# Designing a nanobody against a Rap1a/Tai family immunity protein

The target is a Rap1a/Tai family immunity protein from an unclassified Mesorhizobium.

Target sequence: MQIHAWRKSICLALMLSATPANSQNIVAFITGNDLNDFCMQSPIQVFGYLEGLVDGEVFEPQHYCLPEGVQIRQLKEVTCRFLQDHPESRQQPAPSLVRMSFRAAWPCP

Starting nanobody, numbered sequentially rather than by an antibody scheme: QVQLVESGGGLVQVGGSLRLSCVVSGSTFSNKYIGWYRQAPGKRREMVADINPYNITAYAGSVKGRFTISRDNAKKTSYLQMNNVKPEDTGVYYCRLWDSDSYWGQGTQVTVSS

Folding the sequences together gives this model.
């Protein structure tokens, strides 16, 4: 008894009262695979991505602990090496891989 | 109340193995970071291993290749498998659960003897 009973009359009324599953909509534009491709083919895009991620997280201090005076080039090198070393995880959202790369390079106290 | 209870610490010989457990109650678990830290007498507490909600791991350089962090979301438990232990691994091991808030266990002592 499939979706076909749905098309009759009562199904349209249910569409007006549909309650979404109480899940959060999470939008992740790029994965570790996408970012790894940037590391290999378009390094300038990695800089922009990392600057946006780090600046966007300035009020979330628990994700990583960047050292004072760190340079964006260091962040790119750390990120790209981590992506190269973890092909099994690249399908995950890029921010989760980037955050762990920073935590591995600079362990928080 | 959120509680983190470490267990499995004790005396272990150099080159031996030990498995630590951290059981979490009173909080959601699967959507949070969990990690292991250690503190030797007279030293600062240091990160040993982290695992995030996507099972991505990170290790301190001093333990990489010897220690393995894992999590079991159904049991709200993290494990730290310590292999080929060295005298410098001696200390109190703490687990930590966090996202925006941070919770710590009371610690379990690991002592590596020759």
């Amino acid at each position: 008894m499939q979706i076909h009973a749905w098309r009759k009359s009562i199904c349209l009324a249910l569409m007006l009262s549909a309650t979404p599953a109480n899940s959060q909509n999470i939008v992740a534009f790029i994965t570790g695979n996408d970012l790894n491709d940037f590391c290999m083919q378009s390094p300038i895009q990695v800089f922009g991505y990392l600057e946006g991620l780090v600046d966007g997280e300035v009020f979330e201090p628990q994700h990583y602990c960047l050292p004072e005076g760190v340079q964006i080039r260091q962040l790119k090198e750390v990120t790209c090496r981590f992506l190269q070393d973890h092909p099994e995880s690249r399908q995950q959202p890029a921010p989760s891989l980037v955050r762990m790369s920073f935590r591995a390079a600079w362990p928080c106290p | 109340q959120v509680q983190l209870v470490e267990s499995g610490g004790g005396l272990v010989q150099v080159g031996g193995s030990l498995r630590l457990s951290c059981v979490v109650s009173g909080s959601t678990f699967s959507n949070k970071y969990i990690g292991w830290y250690r503190q030797a007498p007279g030293k600062r507490r240091e990160m040993v291993a982290d695992i995030n909600p996507y099972n991505i791991t990170a290790y301190a350089g001093s333990v990489k290749g010897r220690f393995t962090i894992s999590r079991d979301n159904a049991k709200k438990t993290s494990y730290l498998q310590m292999n080929n232990v060295k005298p410098e691994d001696t200390g109190v091991y703490y687990c930590r659960l966090w996202d925006s808030d941070s919770y710590w266990g009371q610690g379990t002592q690991v002592t590596v003897s020759s």

All structures and binding outcomes here are computed predictions; none has been measured.

## CDR2 and the target's helical face

Are serine in place of Tyr33 and glutamine in place of Ile56 a help, a hindrance, or neither for the nanobody's predicted binding?

Result: A hindrance, so the starting design remains the reference. Tyr33, in CDR1, rests on the target's Met100, while Ile56, in CDR2, nestles among its Phe82, Gln92, Ser96, Leu97 and Met100. The candidate has no reliable pose. Both mutations remove hydrophobic surface, and either could be responsible.

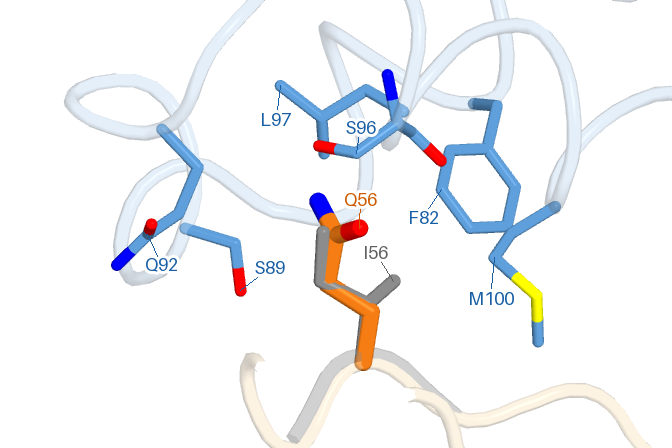
Glutamine in place of Ile56, overlaid on the reference pose near Phe82, Leu97 and Met100, with the old side chain gray, the new one orange and target residues blue. Here and below, any dashes link polar atoms that lie close in one sampled model; only those that persist from model to model count as bonds in the text.

Could valine in place of Ile56 weaken the modelled interaction?

Result: Unlikely; it is predicted to strengthen it greatly, and becomes the reference. Valine keeps the target's Phe82, Gln92, Leu97 and Met100, trading Ser96 for Ser89. The binder's Asn52 and Arg96 gain hydrogen bonds to the backbone of target Ser96 and Pro109, respectively, and its Asp50 meets Met100, although its Ala58 leaves Ala104. One carbon fewer may let the whole loop settle better.

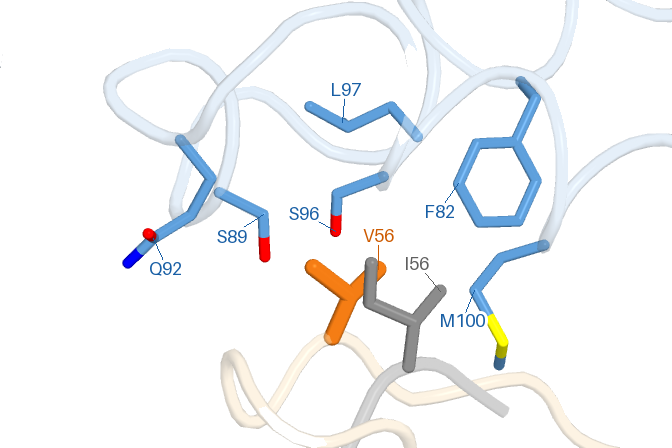
Valine in place of Ile56, with the target's Phe82, Ser89, Leu97 and Met100.

Do aspartate in place of Asn52 and valine in place of Thr57 make the binder stick better in the model?

Result: Yes, predicted binding improves, and both mutations join the reference. Asp52 retains a hydrogen bond to the target's Ser96 and contact with Met100, but drops the backbone bond. Val57, like threonine, only grazes the target's Phe82, His86 and Met100, and the binder's Ser100 eases away from Pro61. These contacts do not explain the gain, and neither mutation can be credited alone.

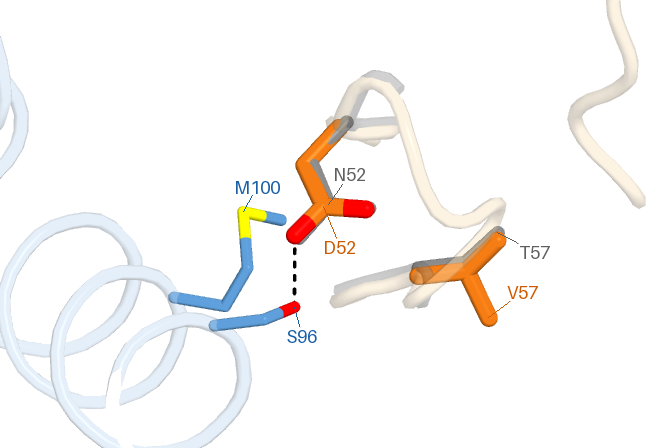
Aspartate in place of Asn52 and valine in place of Thr57, with the target's Ser96 and Met100.

Do aspartate in place of Ile51 and serine in place of Asp99 impair predicted binding?

Result: Yes, severely, and the model cannot place the binder with confidence. In the reference, Ile51 only brushes the target's Met100, and Asp99, in CDR3, has no lasting contact. Position 51 usually faces a nanobody's core, so a charge there may unsettle CDR2, though the two effects cannot be separated.

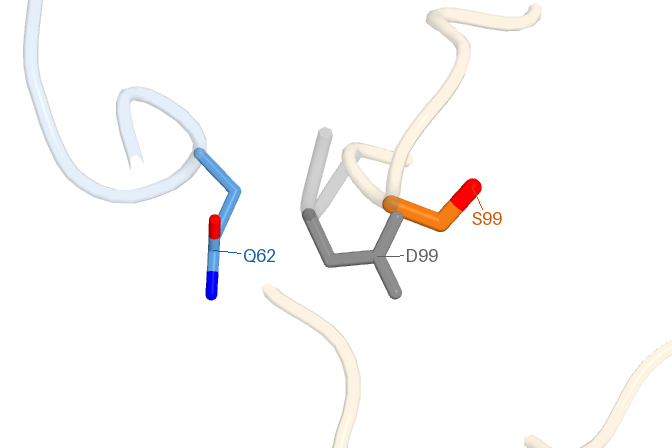
Serine in place of Asp99, overlaid on the reference pose near the target's Gln62.

What is the computed verdict on glutamate in place of Val56: help, hindrance, or neither?

Result: A major hindrance, leaving no dependable pose. Valine sits against the target's Phe82, Leu97 and Met100. Burying a longer, charged side chain among these oily groups would probably cost it its surrounding water with little in return.

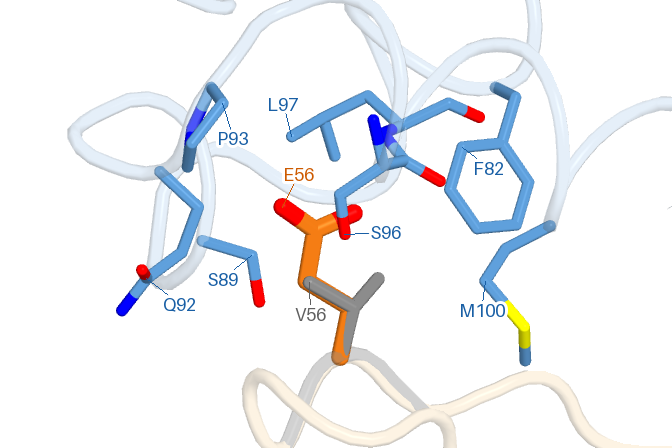
Glutamate in place of Val56, overlaid on the reference pose near the target's Phe82, Leu97 and Met100.

Could glutamate in place of Asp52, with leucine in place of Val57, weaken the interaction?

Result: Yes, it is predicted to weaken sharply, and the docking becomes uncertain. Glutamate keeps the charge but adds a carbon, perhaps overshooting the hydrogen bond to the target's Ser96. Leucine adds bulk where valine hardly meets the target, and may share the blame.

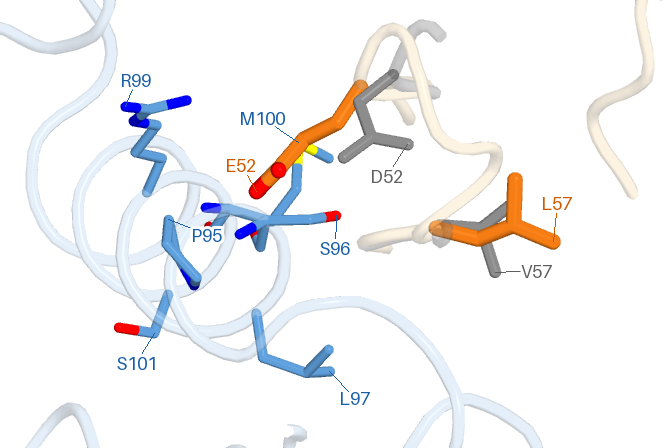
Glutamate in place of Asp52 and leucine in place of Val57, overlaid on the reference pose near the target's Ser96, Leu97 and Met100.

## Binder positions facing Met100 and Arg103

Does tryptophan in place of Asp52 give a better predicted grip?

Result: No, a far worse one, with no convincing pose. Aspartate fits against the target's Met100 while hydrogen bonding to Ser96. A large indole ring probably cannot occupy that space or reproduce that bond.

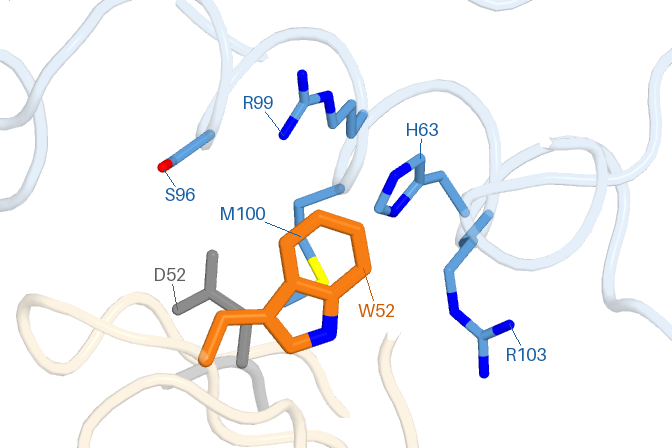
Tryptophan in place of Asp52, with the target's Ser96, Arg99, Met100 and Arg103.

Do glutamate in place of Asp50 and proline in place of Ile51 impair binding in the model?

Result: Yes, heavily, and the binder's position is left unresolved. Asp50 forms a salt bridge with the target's Arg103 and touches Met100. Glutamate could misalign that bridge, while proline could distort the strand by removing a backbone hydrogen-bond donor. Either might suffice.

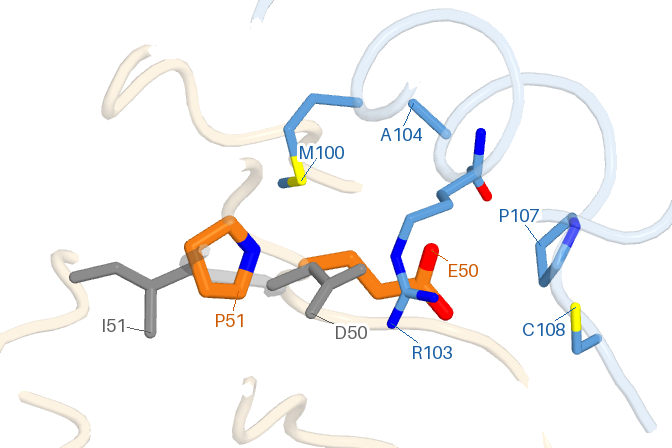
Glutamate in place of Asp50 and proline in place of Ile51, overlaid on the reference pose near the target's Met100 and Arg103.

Is leucine in place of Val56 expected to help, hinder, or do neither?

Result: It hinders predicted binding badly, and no trustworthy pose emerges. Leucine is hydrophobic too, but branches farther from the backbone than valine or isoleucine. The patch around the target's Phe82 and Leu97 seems to select for shape as well as greasiness.

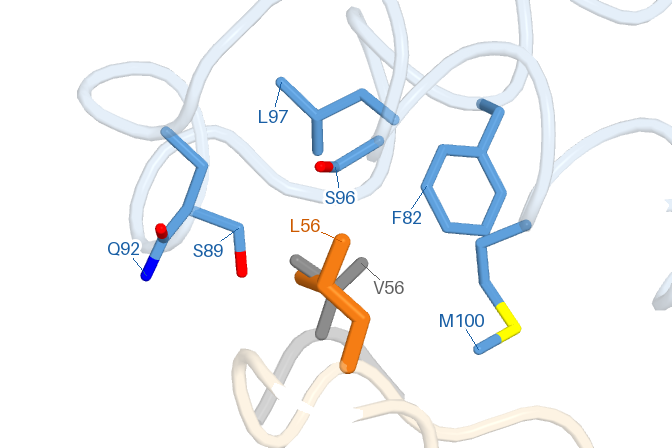
Leucine in place of Val56, with the target's Phe82, Leu97 and Met100.

Could tyrosine in place of Asp52 weaken the interaction?

Result: Yes, a large loss is predicted, with the binder's placement in doubt. Tyrosine can hydrogen bond, but its hydroxyl sits at the far end of a ring, probably too far out to replace aspartate's bond to the target's Ser96.

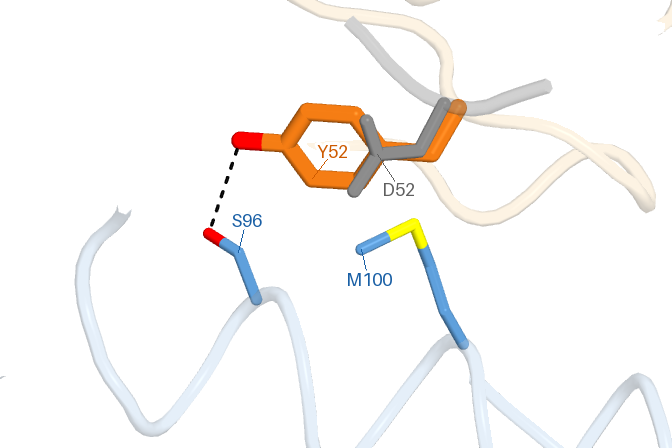
Tyrosine in place of Asp52, with the target's Ser96 and Met100.

Does the binder stick better with tryptophan in place of Asp52 and leucine in place of Tyr54?

Result: No, predicted binding is much worse, without a settled pose. Tyr54 lies against the target's Gln92, Pro93 and Ser96, and leucine lacks its flat face. But Trp52 is already very damaging alone, so this says little about leucine.

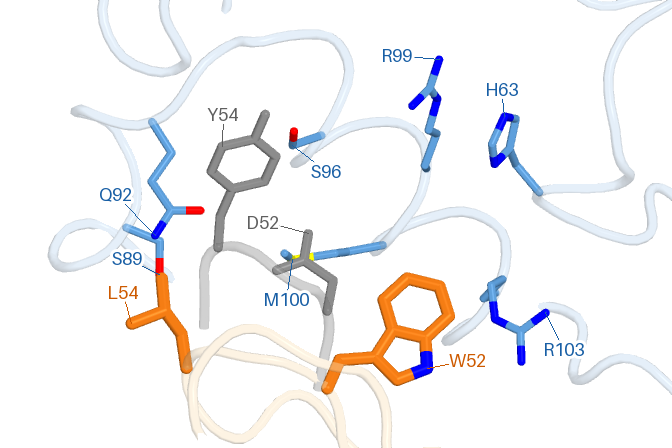
Tryptophan in place of Asp52 and leucine in place of Tyr54, with the target's Gln92, Ser96 and Met100.

Does tryptophan in place of Asp50 impair computed binding?

Result: Yes, drastically, and the model finds no credible arrangement. The mutation removes the negative charge paired with the target's Arg103 and adds bulk beside Met100. Lost charge and crowding are both plausible causes.

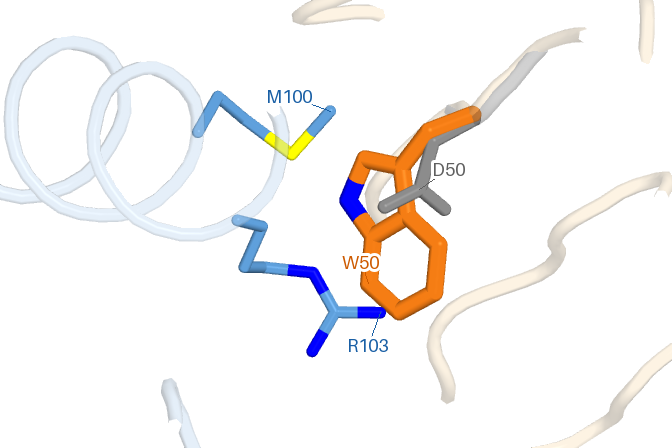
Tryptophan in place of Asp50, overlaid on the reference pose near the target's Met100 and Arg103.

Are phenylalanine in place of Tyr33 and serine in place of Asp50 a help, a hindrance, or neither?

Result: A large predicted hindrance, with no firm pose. In the reference, Tyr33 hydrogen bonds to the target's His63 and leans on Met100 and Arg103. Phenylalanine lacks the hydroxyl, and serine cannot form Asp50's salt bridge, so either polar loss could matter.

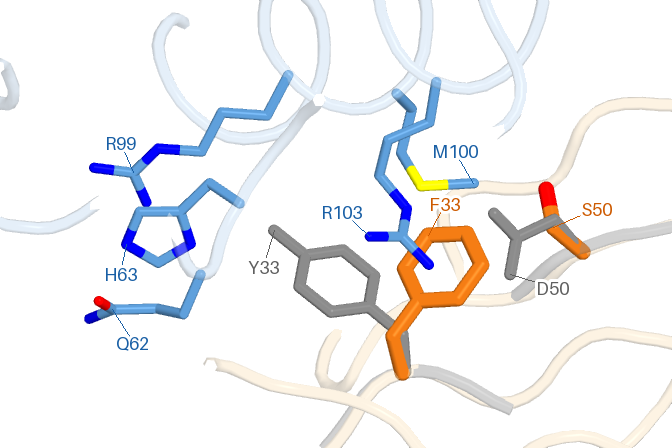
Phenylalanine in place of Tyr33 and serine in place of Asp50, overlaid on the reference pose near the target's His63, Met100 and Arg103.

## The binder's loops and the rim of the site

Could tyrosine in place of Asp99 weaken the modelled interaction?

Result: Unlikely; it should strengthen it, and this candidate becomes the reference. Aspartate has no persistent partner, whereas tyrosine lies against the target's Pro61 and His63. Aromatic rings pair well with proline and histidine, so the added packing probably explains the gain.

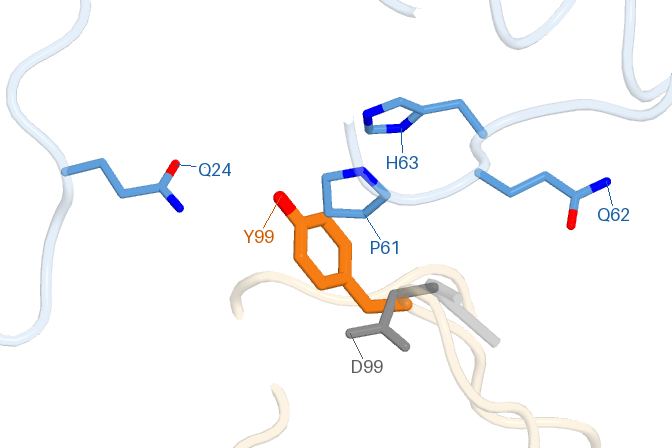
Tyrosine in place of Asp99, with the target's Pro61, Gln62 and His63.

Does histidine in place of Asn31 make the binder stick better?

Result: No, predicted binding stays roughly where it was, and the reference keeps Asn31. This CDR1 asparagine makes no regular contact, and histidine only skims the target's Gln24, apparently too lightly to matter.

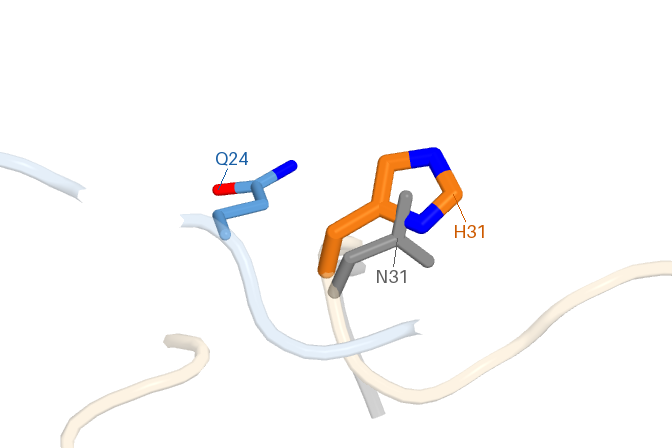
Histidine in place of Asn31, with the target's Gln24.

Do serine in place of Asp50 and methionine in place of Tyr54 impair predicted binding?

Result: Yes, greatly, and the pose is no longer well defined. Serine gives up the salt bridge to the target's Arg103, while flexible methionine replaces the ring against Pro93. Both Ser50 candidates fare poorly, which casts suspicion on serine without isolating it.

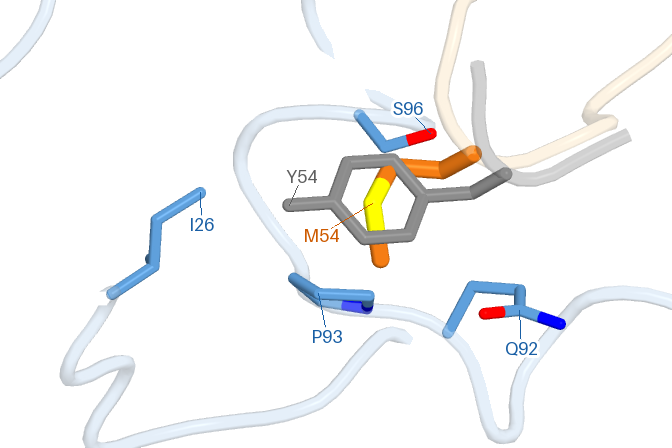
Methionine in place of Tyr54, overlaid on the reference pose near the target's Gln92, Pro93 and Ser96.

What is the verdict on valine in place of Asp52 with histidine in place of Tyr54: help, hindrance, or neither?

Result: A severe hindrance in the prediction, which yields no clear docking. Valine is small, but its side chain cannot hydrogen bond to the target's Ser96, and histidine offers Pro93 a smaller ring. Position 52 may need polarity as well as shortness, though histidine could contribute.

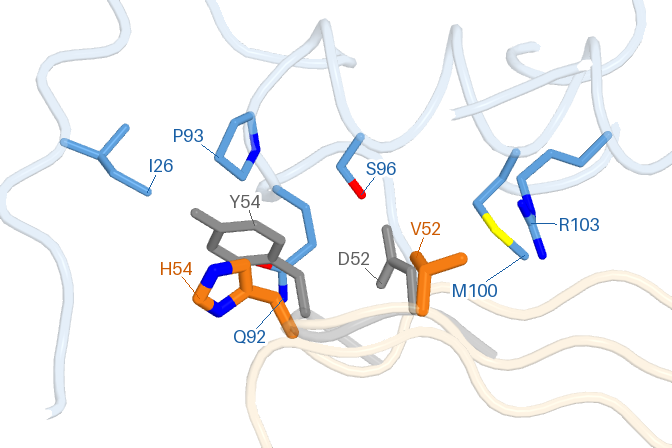
Valine in place of Asp52 and histidine in place of Tyr54, overlaid on the reference pose near the target's Pro93, Ser96 and Met100.

Could tyrosine in place of Trp98 and isoleucine in place of Ser100 weaken the interaction?

Result: Yes, predicted binding falls steeply. Tyr98 keeps the target's Gln62 and Arg103, adds His63 and a hydrogen bond to Gln62's backbone, but loses Cys108. Ile100 presses on the target's Pro61, which serine only grazes. Elsewhere, the binder's Ala58 gains Met100 and its Tyr54 loses Ser96. The binder may shift unfavorably, but the contacts do not clearly explain so large a drop.

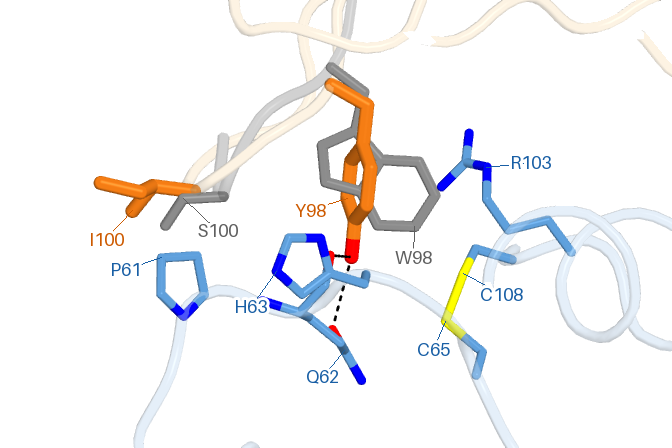
Tyrosine in place of Trp98 and isoleucine in place of Ser100, with the target's Pro61, Gln62, Arg103 and Cys108.

## What this target wants

The best design carries Asp52, Val56, Val57 and Tyr99. It has a confidently modelled interface and is predicted to bind far better than the start.

Final sequence: QVQLVESGGGLVQVGGSLRLSCVVSGSTFSNKYIGWYRQAPGKRREMVADIDPYNVVAYAGSVKGRFTISRDNAKKTSYLQMNNVKPEDTGVYYCRLWYSDSYWGQGTQVTVSS

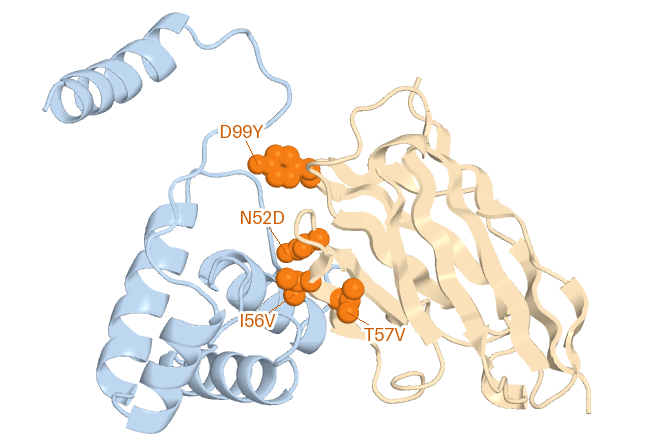
The final complex, with the target pale blue, the binder pale orange and side chains that differ from the start as orange spheres.

The predictions favor a compact CDR2 around the target's Met100: valine at binder position 56 against Phe82 and Leu97, a short polar residue at 52 bonding to Ser96, and aspartate at 50 paired with Arg103.

Aromatic residues surround this center. The binder's Tyr99 covers target Pro61 and His63, Tyr33 bonds to His63, Tyr54 rests on Pro93, and Trp98 spans Gln62, Arg103 and Cys108. Only Tyr99 is tested alone, so the case for the others is less direct. At the target's tail, the binder's Met47 meets Pro107 and its Arg96 bonds to the backbone of Cys108 and Pro109.

The predictions argue against large rings at binder positions 50 and 52, glutamate or leucine at 56 and, more tentatively, charge or proline at 51. They favor placing extra bulk at the rim, where position 99 has a surface to lie on.